Engineer: One phenylalanine stands out in this site, offering its backbone for a hydrogen bond to the binder's only tryptophan. The target is a PIN domain-containing protein from Bacillales: MDEHSRLFAGYKHCDSILSNEEAVIDFIRQAHRDKRSLFFSVITECEVLSGIKSEFELHKVKLFTPRRCLNIDSRIAQKAGHLRRQQRTKGRKVKTPDALIIATALEYQLTLVSRDSDMNFVESELGIPLLNL

The starting design is a three-helix minibinder: MKEKKKKLQKKAIDFAEELFEENVKDEEDFEVKEVTLKLLKSPKVSAMQMLMILWLAVNYFQVKKEEQ

Backbone model:
Amino acid sequence: MDEHSRLFAGYKHCDSILSNEEAVIDFIRQAHRDKRSLFFSVITECEVLSGIKSEFELHKVKLFTPRRCLNIDSRIAQKAGHLRRQQRTKGRKVKTPDALIIATALEYQLTLVSRDSDMNFVESELGIPLLNL
Amino acid sequence: MKEKKKKLQKKAIDFAEELFEENVKDEEDFEVKEVTLKLLKSPKVSAMQMLMILWLAVNYFQVKKEEQ
Repeated sequence: MDEHSRLFAGYKHCDSILSNEEAVIDFIRQAHRDKRSLFFSVITECEVLSGIKSEFELHKVKLFTPRRCLNIDSRIAQKAGHLRRQQRTKGRKVKTPDALIIATALEYQLTLVSRDSDMNFVESELGIPLLNL
Repeated sequence: MKEKKKKLQKKAIDFAEELFEENVKDEEDFEVKEVTLKLLKSPKVSAMQMLMILWLAVNYFQVKKEEQ
């Protein structure tokens, strides 16, 4: 059975400590050992930067590796908008950042890594491989 | 309390140090190590930021190895 080797962070913005964050560290360690490629969205980059109080150290370091940062273009935005409309008719409210992340995973055919059990619909309804942590 | 956060922070730093011990080779790598540890050790770093910083650090070395 082929294992999807390209992982995409579906992290939500959250100011509180969530349960199982230690297990996420273990997951990242194992993904690294398994040589699975880790990707992130410009949405995630924005969220991380908005929470950092000093920018000068980040300017000196290539911590935000462009090759693993996935952009959002009009095609992805259209997928996200369509998804939000479709899910609303089913009674599910998908916020714009989440819809953009899901649409990015669709466009690049990525395995979505998420800590939100409310994301189970992406696998069953959209066929996006999901690793729920 | 912040005991759960301190435990998470220690685990994050331990993983980062393992990652750096295995992978740091040149001046650019040392700069990434320095900034990553400073960010993880900050008393103001959130749990989400710690996880994302680790994700990004792994990305850096993955790309670096692909270029070799």

What counts as a better design?

Analyst: One predicted to bind more tightly than the baseline, the best design so far. All structures and outcomes here come from computation, with no laboratory measurement behind them.

Engineer: What does changing the binder's leucine 51 to phenylalanine do?

Analyst: Predicted affinity holds steady. On the third helix, the ring keeps target Val24 and trades Glu21 and Ile25 for Ile28, apparently an even hydrophobic exchange.

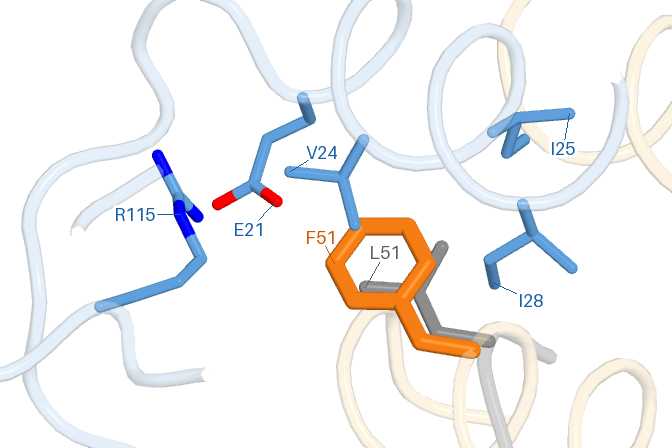
Leucine 51 to phenylalanine near target Val24 and Ile28, with the old side chain gray, the new orange and target residues blue. Dashes in these pictures mark polar contacts in a single prediction; a bond that most other predictions lack is treated as absent in the text.

Engineer: And that edit with leucine 8 to phenylalanine, leucine 39 to methionine and leucine 56 to valine?

Analyst: The modelled interaction is about the same. Both rings reach target Ile17, Met39 finds Ile52, and Val56 keeps the leucine's partners. Binder Lys11, however, loses its salt bridge to target Asp26.

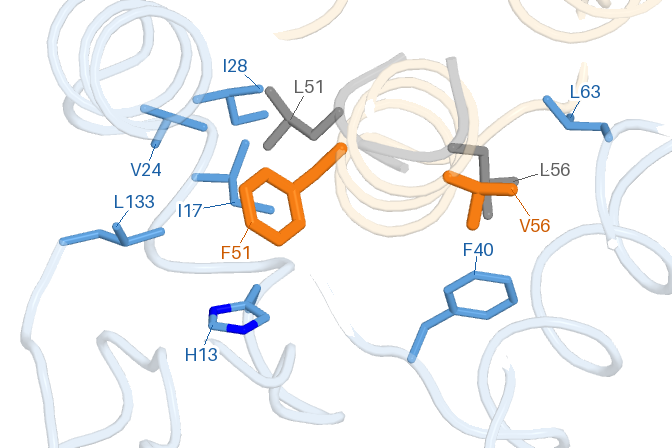
Leucine 51 to phenylalanine and leucine 56 to valine, with target Ile17, Val24 and Phe40.

Engineer: What about leucine 8 to glutamine, glutamate 28 to tyrosine, leucine 54 to phenylalanine and valine 63 to methionine?

Analyst: Predicted affinity decreases sharply. Polar Gln8, on the first helix, lets go of target Glu22 and Ile25, and Tyr28 gives up a salt bridge to Lys62. Phe54 gains target Ile28 while Met63 loses Thr65. No single edit can be blamed.

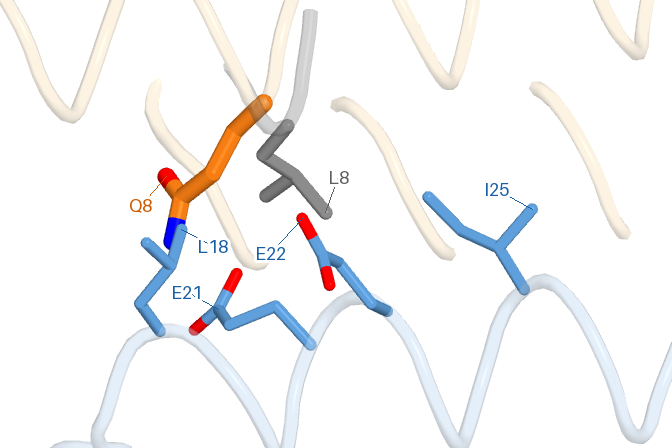
Leucine 8 to glutamine beside target Glu21, Glu22 and Ile25.

Engineer: Lysine 7 to isoleucine, with glutamine 62 to tyrosine?

Analyst: This mutant is less likely to bind, by the model. Gln62 hydrogen-bonds to target Arg68 and the backbone of Arg36 and Leu38, whereas tyrosine merely leans on Lys35 and Arg36. Those bonds probably matter, though Ile7 also loosens contact with target Glu22.

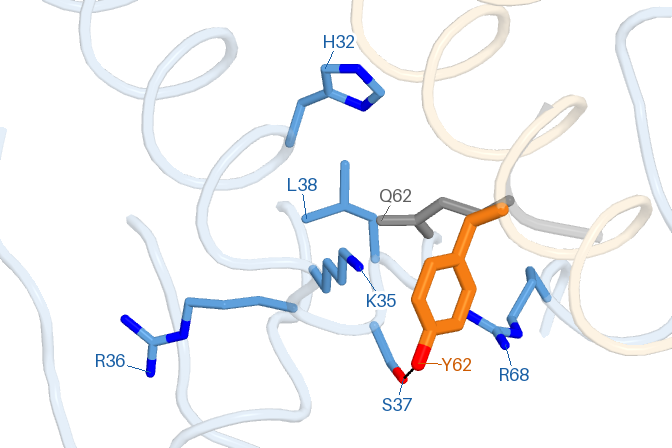
Glutamine 62 to tyrosine near target Arg36, Leu38 and Arg68.

Engineer: Valine 58 to phenylalanine?

Analyst: The modelled interaction gets weaker. The ring adds target Ile28 and Ala31, but binder Trp55, a turn away, loses Leu7, Phe8 and its hydrogen bond to the Phe39 backbone. The extra bulk seems to unseat the tryptophan.

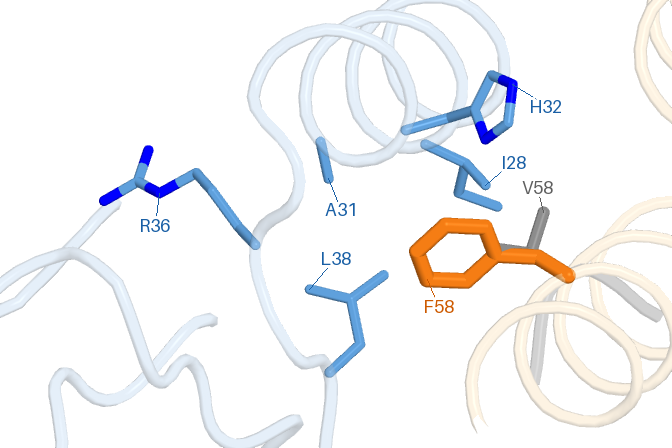
Valine 58 to phenylalanine among target Ile28, Ala31, His32 and Leu38.

Engineer: Alanine 12 to glutamate?

Analyst: That is predicted to diminish binding. Alanine only grazes target Ile25, while glutamate presses against it and binder Leu54 loses its hold there. A charge likely suits this greasy spot poorly.

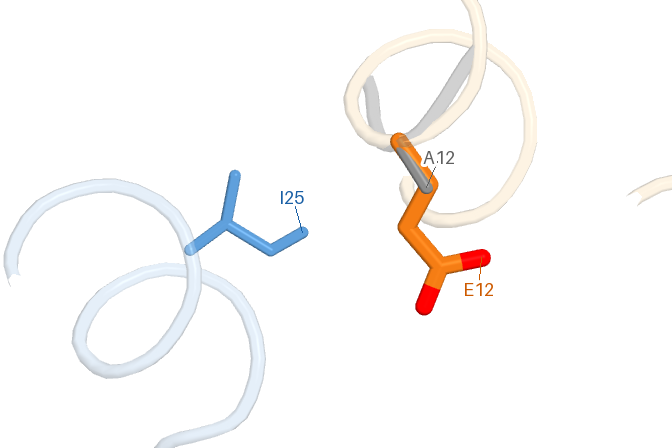
Alanine 12 to glutamate beside target Ile25.

Engineer: Serine 42 to aspartate, plus leucine 56 to methionine?

Analyst: Predicted affinity increases, and both edits enter the baseline. Met56 keeps target Phe40 and Phe64 and exchanges Leu63 for Val48, perhaps because its flexible chain fits this hydrophobic patch. Asp42, in a loop, just brushes target Gly51 and Lys53. Their contributions can't be separated.

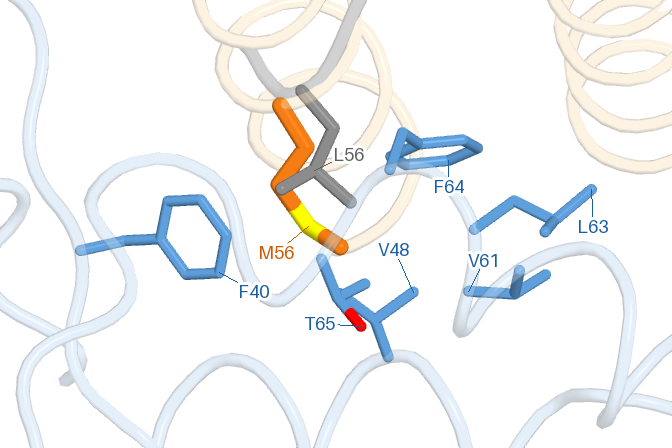
Leucine 56 to methionine among target Phe40, Val48, Leu63 and Phe64.

Engineer: Glutamate 28 to valine?

Analyst: The model sees little change in binding. In this baseline the second-helix glutamate only skims target Leu63, and valine makes no lasting contact, so there seems little to lose.

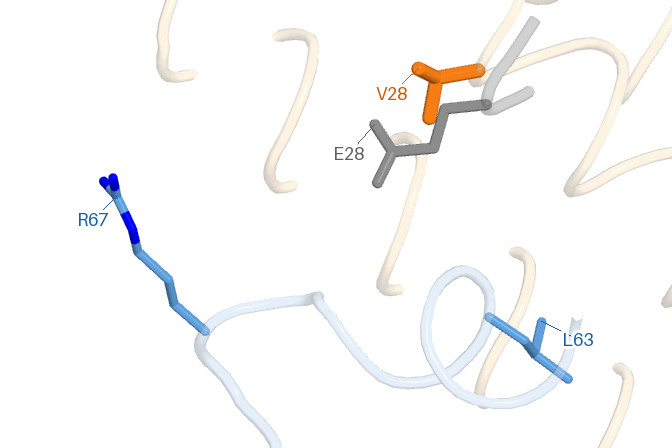
Glutamate 28 to valine near target Leu63 and Arg67.

Engineer: How about aspartate 42 to asparagine, leucine 51 to phenylalanine, tryptophan 55 to phenylalanine and asparagine 59 to aspartate?

Analyst: Together they are predicted to destabilize the complex severely. Trp55 fills a pocket lined by target Leu7, Phe8, Ala9, Ile28, Leu38 and Val113. Phenylalanine retains only Leu38 and has no ring NH for the Phe39 backbone. Asp59 trades a backbone hydrogen bond for a salt bridge to target Arg68. The emptied pocket is the likeliest cause, though it isn't isolated.

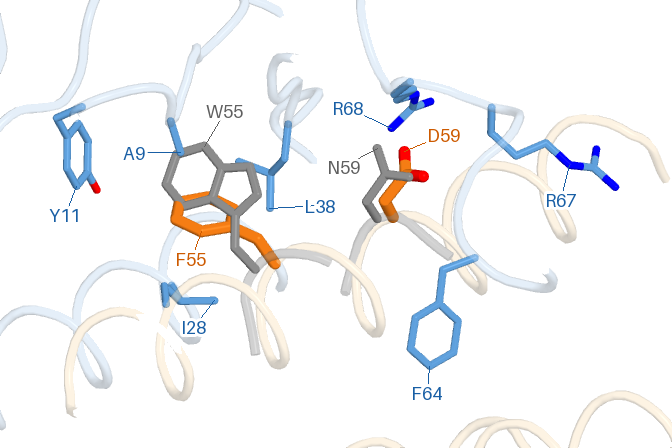
Tryptophan 55 to phenylalanine and asparagine 59 to aspartate, with target Ala9, Leu38 and Arg68.

Engineer: Leucine 8 to glutamate and leucine 51 to tyrosine?

Analyst: Predicted affinity decreases. Tyr51 gains hydrogen bonds to target Glu21, but Glu8 abandons Ile25 and brings its negative charge close to that same glutamate. Repulsion and lost packing may outweigh the new bonds.

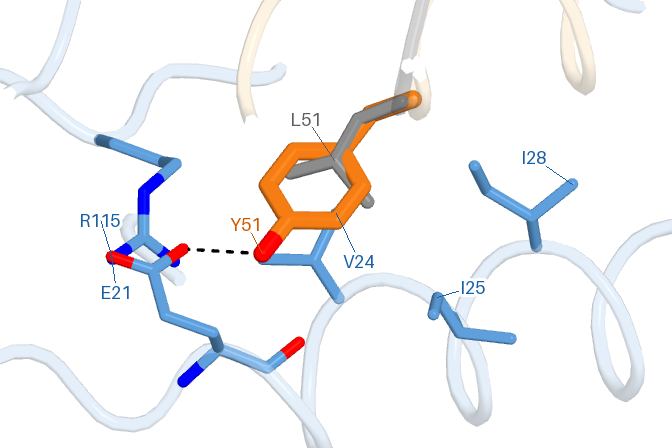
Leucine 51 to tyrosine beside target Glu21, Val24 and Ile25.

Engineer: Glutamate 28 to threonine, valine 32 to tyrosine, glutamate 34 to tryptophan and asparagine 59 to phenylalanine?

Analyst: The modelled interaction gets much weaker. Thr28 and Tyr32 touch target Phe64, and Trp34 hardly reaches the target. Phe59 replaces a hydrogen bond to the target's Leu38 backbone with ring contact. Crowding is possible, but the contacts don't clearly explain so large a drop.

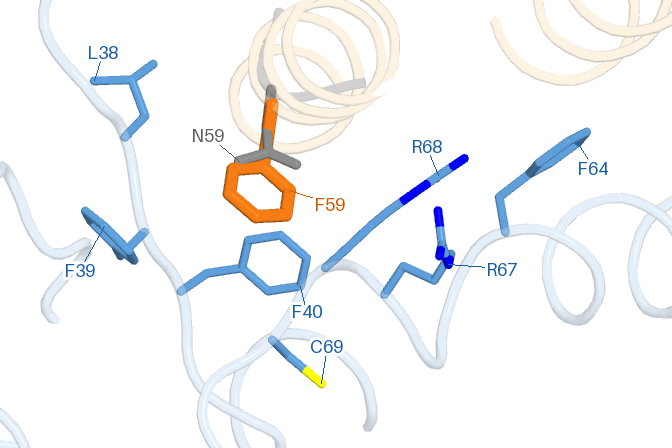
Asparagine 59 to phenylalanine among target Leu38, Phe40 and Arg68.

Engineer: Phenylalanine 15 to histidine, leucine 19 to tyrosine, valine 58 to glutamate and glutamate 67 to lysine?

Analyst: By the model, this mutant is far less likely to bind, and it can't be placed reliably. In the baseline, the hydrophobic residues cover target Ile25, Ile28, His32 and Leu38, while Glu67 pairs with Arg67. Adding polarity and reversing that charge plausibly hurt, but there are no dependable new contacts to read.

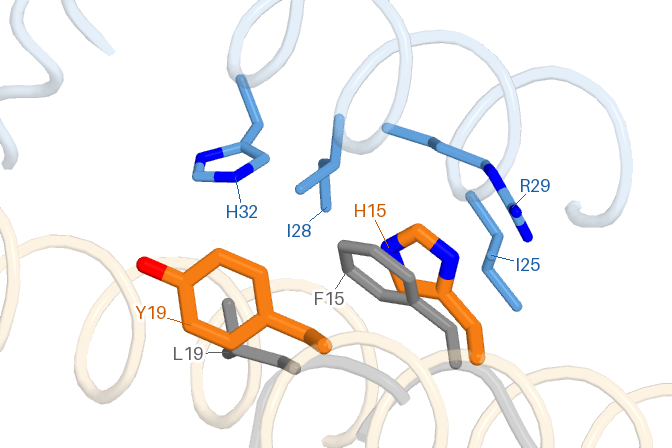
Phenylalanine 15 to histidine and leucine 19 to tyrosine, with target Ile25, Ile28, Arg29 and His32.

Engineer: Asparagine 59 to alanine?

Analyst: This is predicted to boost binding, and it joins the baseline. The hydrogen bond to the target's Leu38 backbone goes, yet the methyl group nestles against Leu38, Phe40 and Arg68. A small, helix-friendly residue may fit better, consistent with the poor showing of the aspartate and phenylalanine mutants.

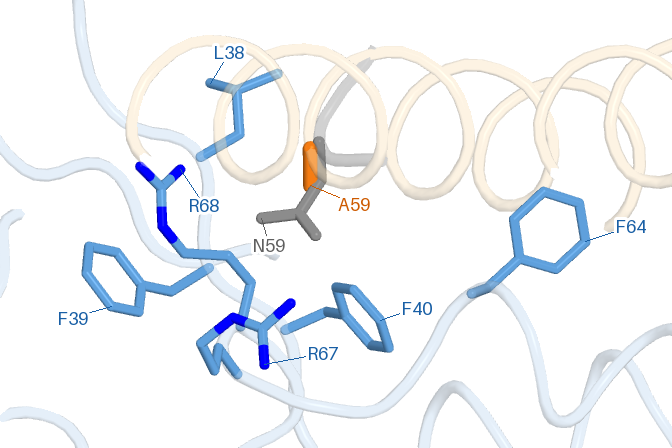
Asparagine 59 to alanine among target Leu38, Phe40 and Arg68.

Engineer: Methionine 48 to phenylalanine, with leucine 51 to phenylalanine?

Analyst: Predicted affinity is essentially unchanged. Each ring inherits its predecessor's partners: target Lys12 for Phe48, and Glu21, Val24 and Ile25 for Phe51.

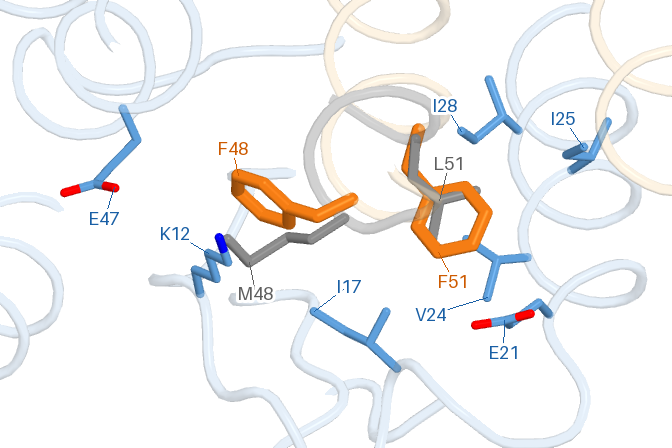
Leucine 51 and methionine 48 to phenylalanine, with target Lys12, Glu21, Val24 and Ile25.

Engineer: Methionine 1 to asparagine, valine 24 to alanine, lysine 38 to serine and methionine 48 to phenylalanine?

Analyst: The modelled interaction gets stronger, so all four carry forward. Phe48 now lies against target Tyr11 as well as Lys12. Ser38 gives up a salt bridge to target Glu57, and binder positions 1 and 24 stay clear of the interface. Aromatic contact may help, but Phe48 brought no gain alongside Phe51, so the credit is uncertain.

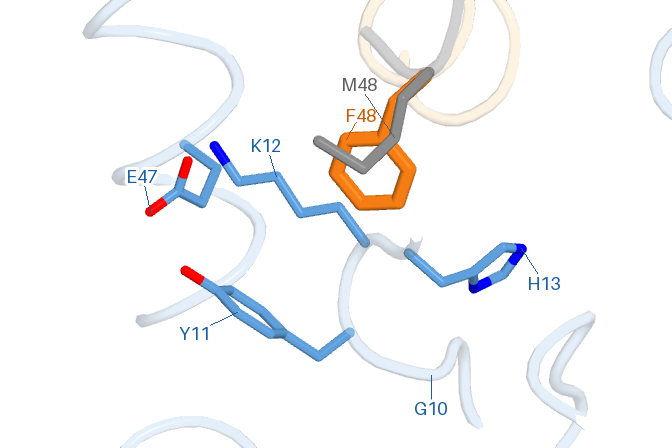
Methionine 48 to phenylalanine beside target Tyr11 and Lys12.

Engineer: Phenylalanine 30 to glutamate, threonine 36 to valine, glutamine 49 to alanine and leucine 51 to phenylalanine?

Analyst: The set is predicted to destabilize the complex. Val36 gains a firmer contact with target Leu63, but Ala49 loses glutamine's hold on Val48 and its hydrogen bond to the Glu47 backbone. That may be the cost, although binder position 30, away from the target, could affect the fold.

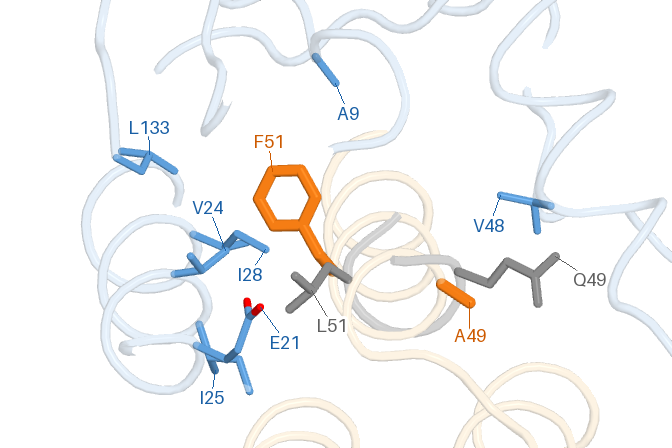
Leucine 51 to phenylalanine and glutamine 49 to alanine, with target Val24, Ile28 and Val48.

Engineer: Which design comes out best?

Analyst: The one combining Asp42, Met56 and Ala59 with Asn1, Ala24, Ser38 and Phe48. Its interface is confidently modelled, and its predicted affinity is far above the starting design's: NKEKKKKLQKKAIDFAEELFEENAKDEEDFEVKEVTLSLLKDPKVSAFQMLMILWMAVAYFQVKKEEQ

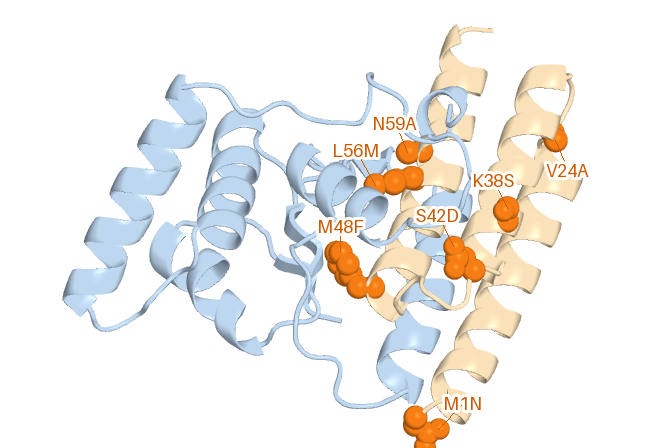
The final complex, with the target pale blue, the binder pale orange and side chains that differ from the start as orange spheres.

Engineer: So what does this target want from a binder?

Analyst: The predictions favor a third helix built around Trp55, filling the pocket and hydrogen-bonding to the target's Phe39 backbone. Beside it they favor flexible, hydrophobic Met56, modest Val58 and small Ala59. Binder positions 48 and 51 accept aliphatic or aromatic side chains, while Gln49 and Gln62 supply hydrogen bonds to the target's backbone.

On the binder's first helix, they favor hydrophobic Leu8, Phe15 and Leu19 along target Ile25, Ile28 and His32. At the rim, binder Lys11, Glu18 and Glu66 pair with target Asp26, Arg29 and Arg68, respectively.

They disfavor charge against target Ile25 and bulk at binder position 58. Less certainly, because other edits came along, they count against shrinking Trp55, replacing either glutamine, a ring at position 59 or a polar residue at position 8.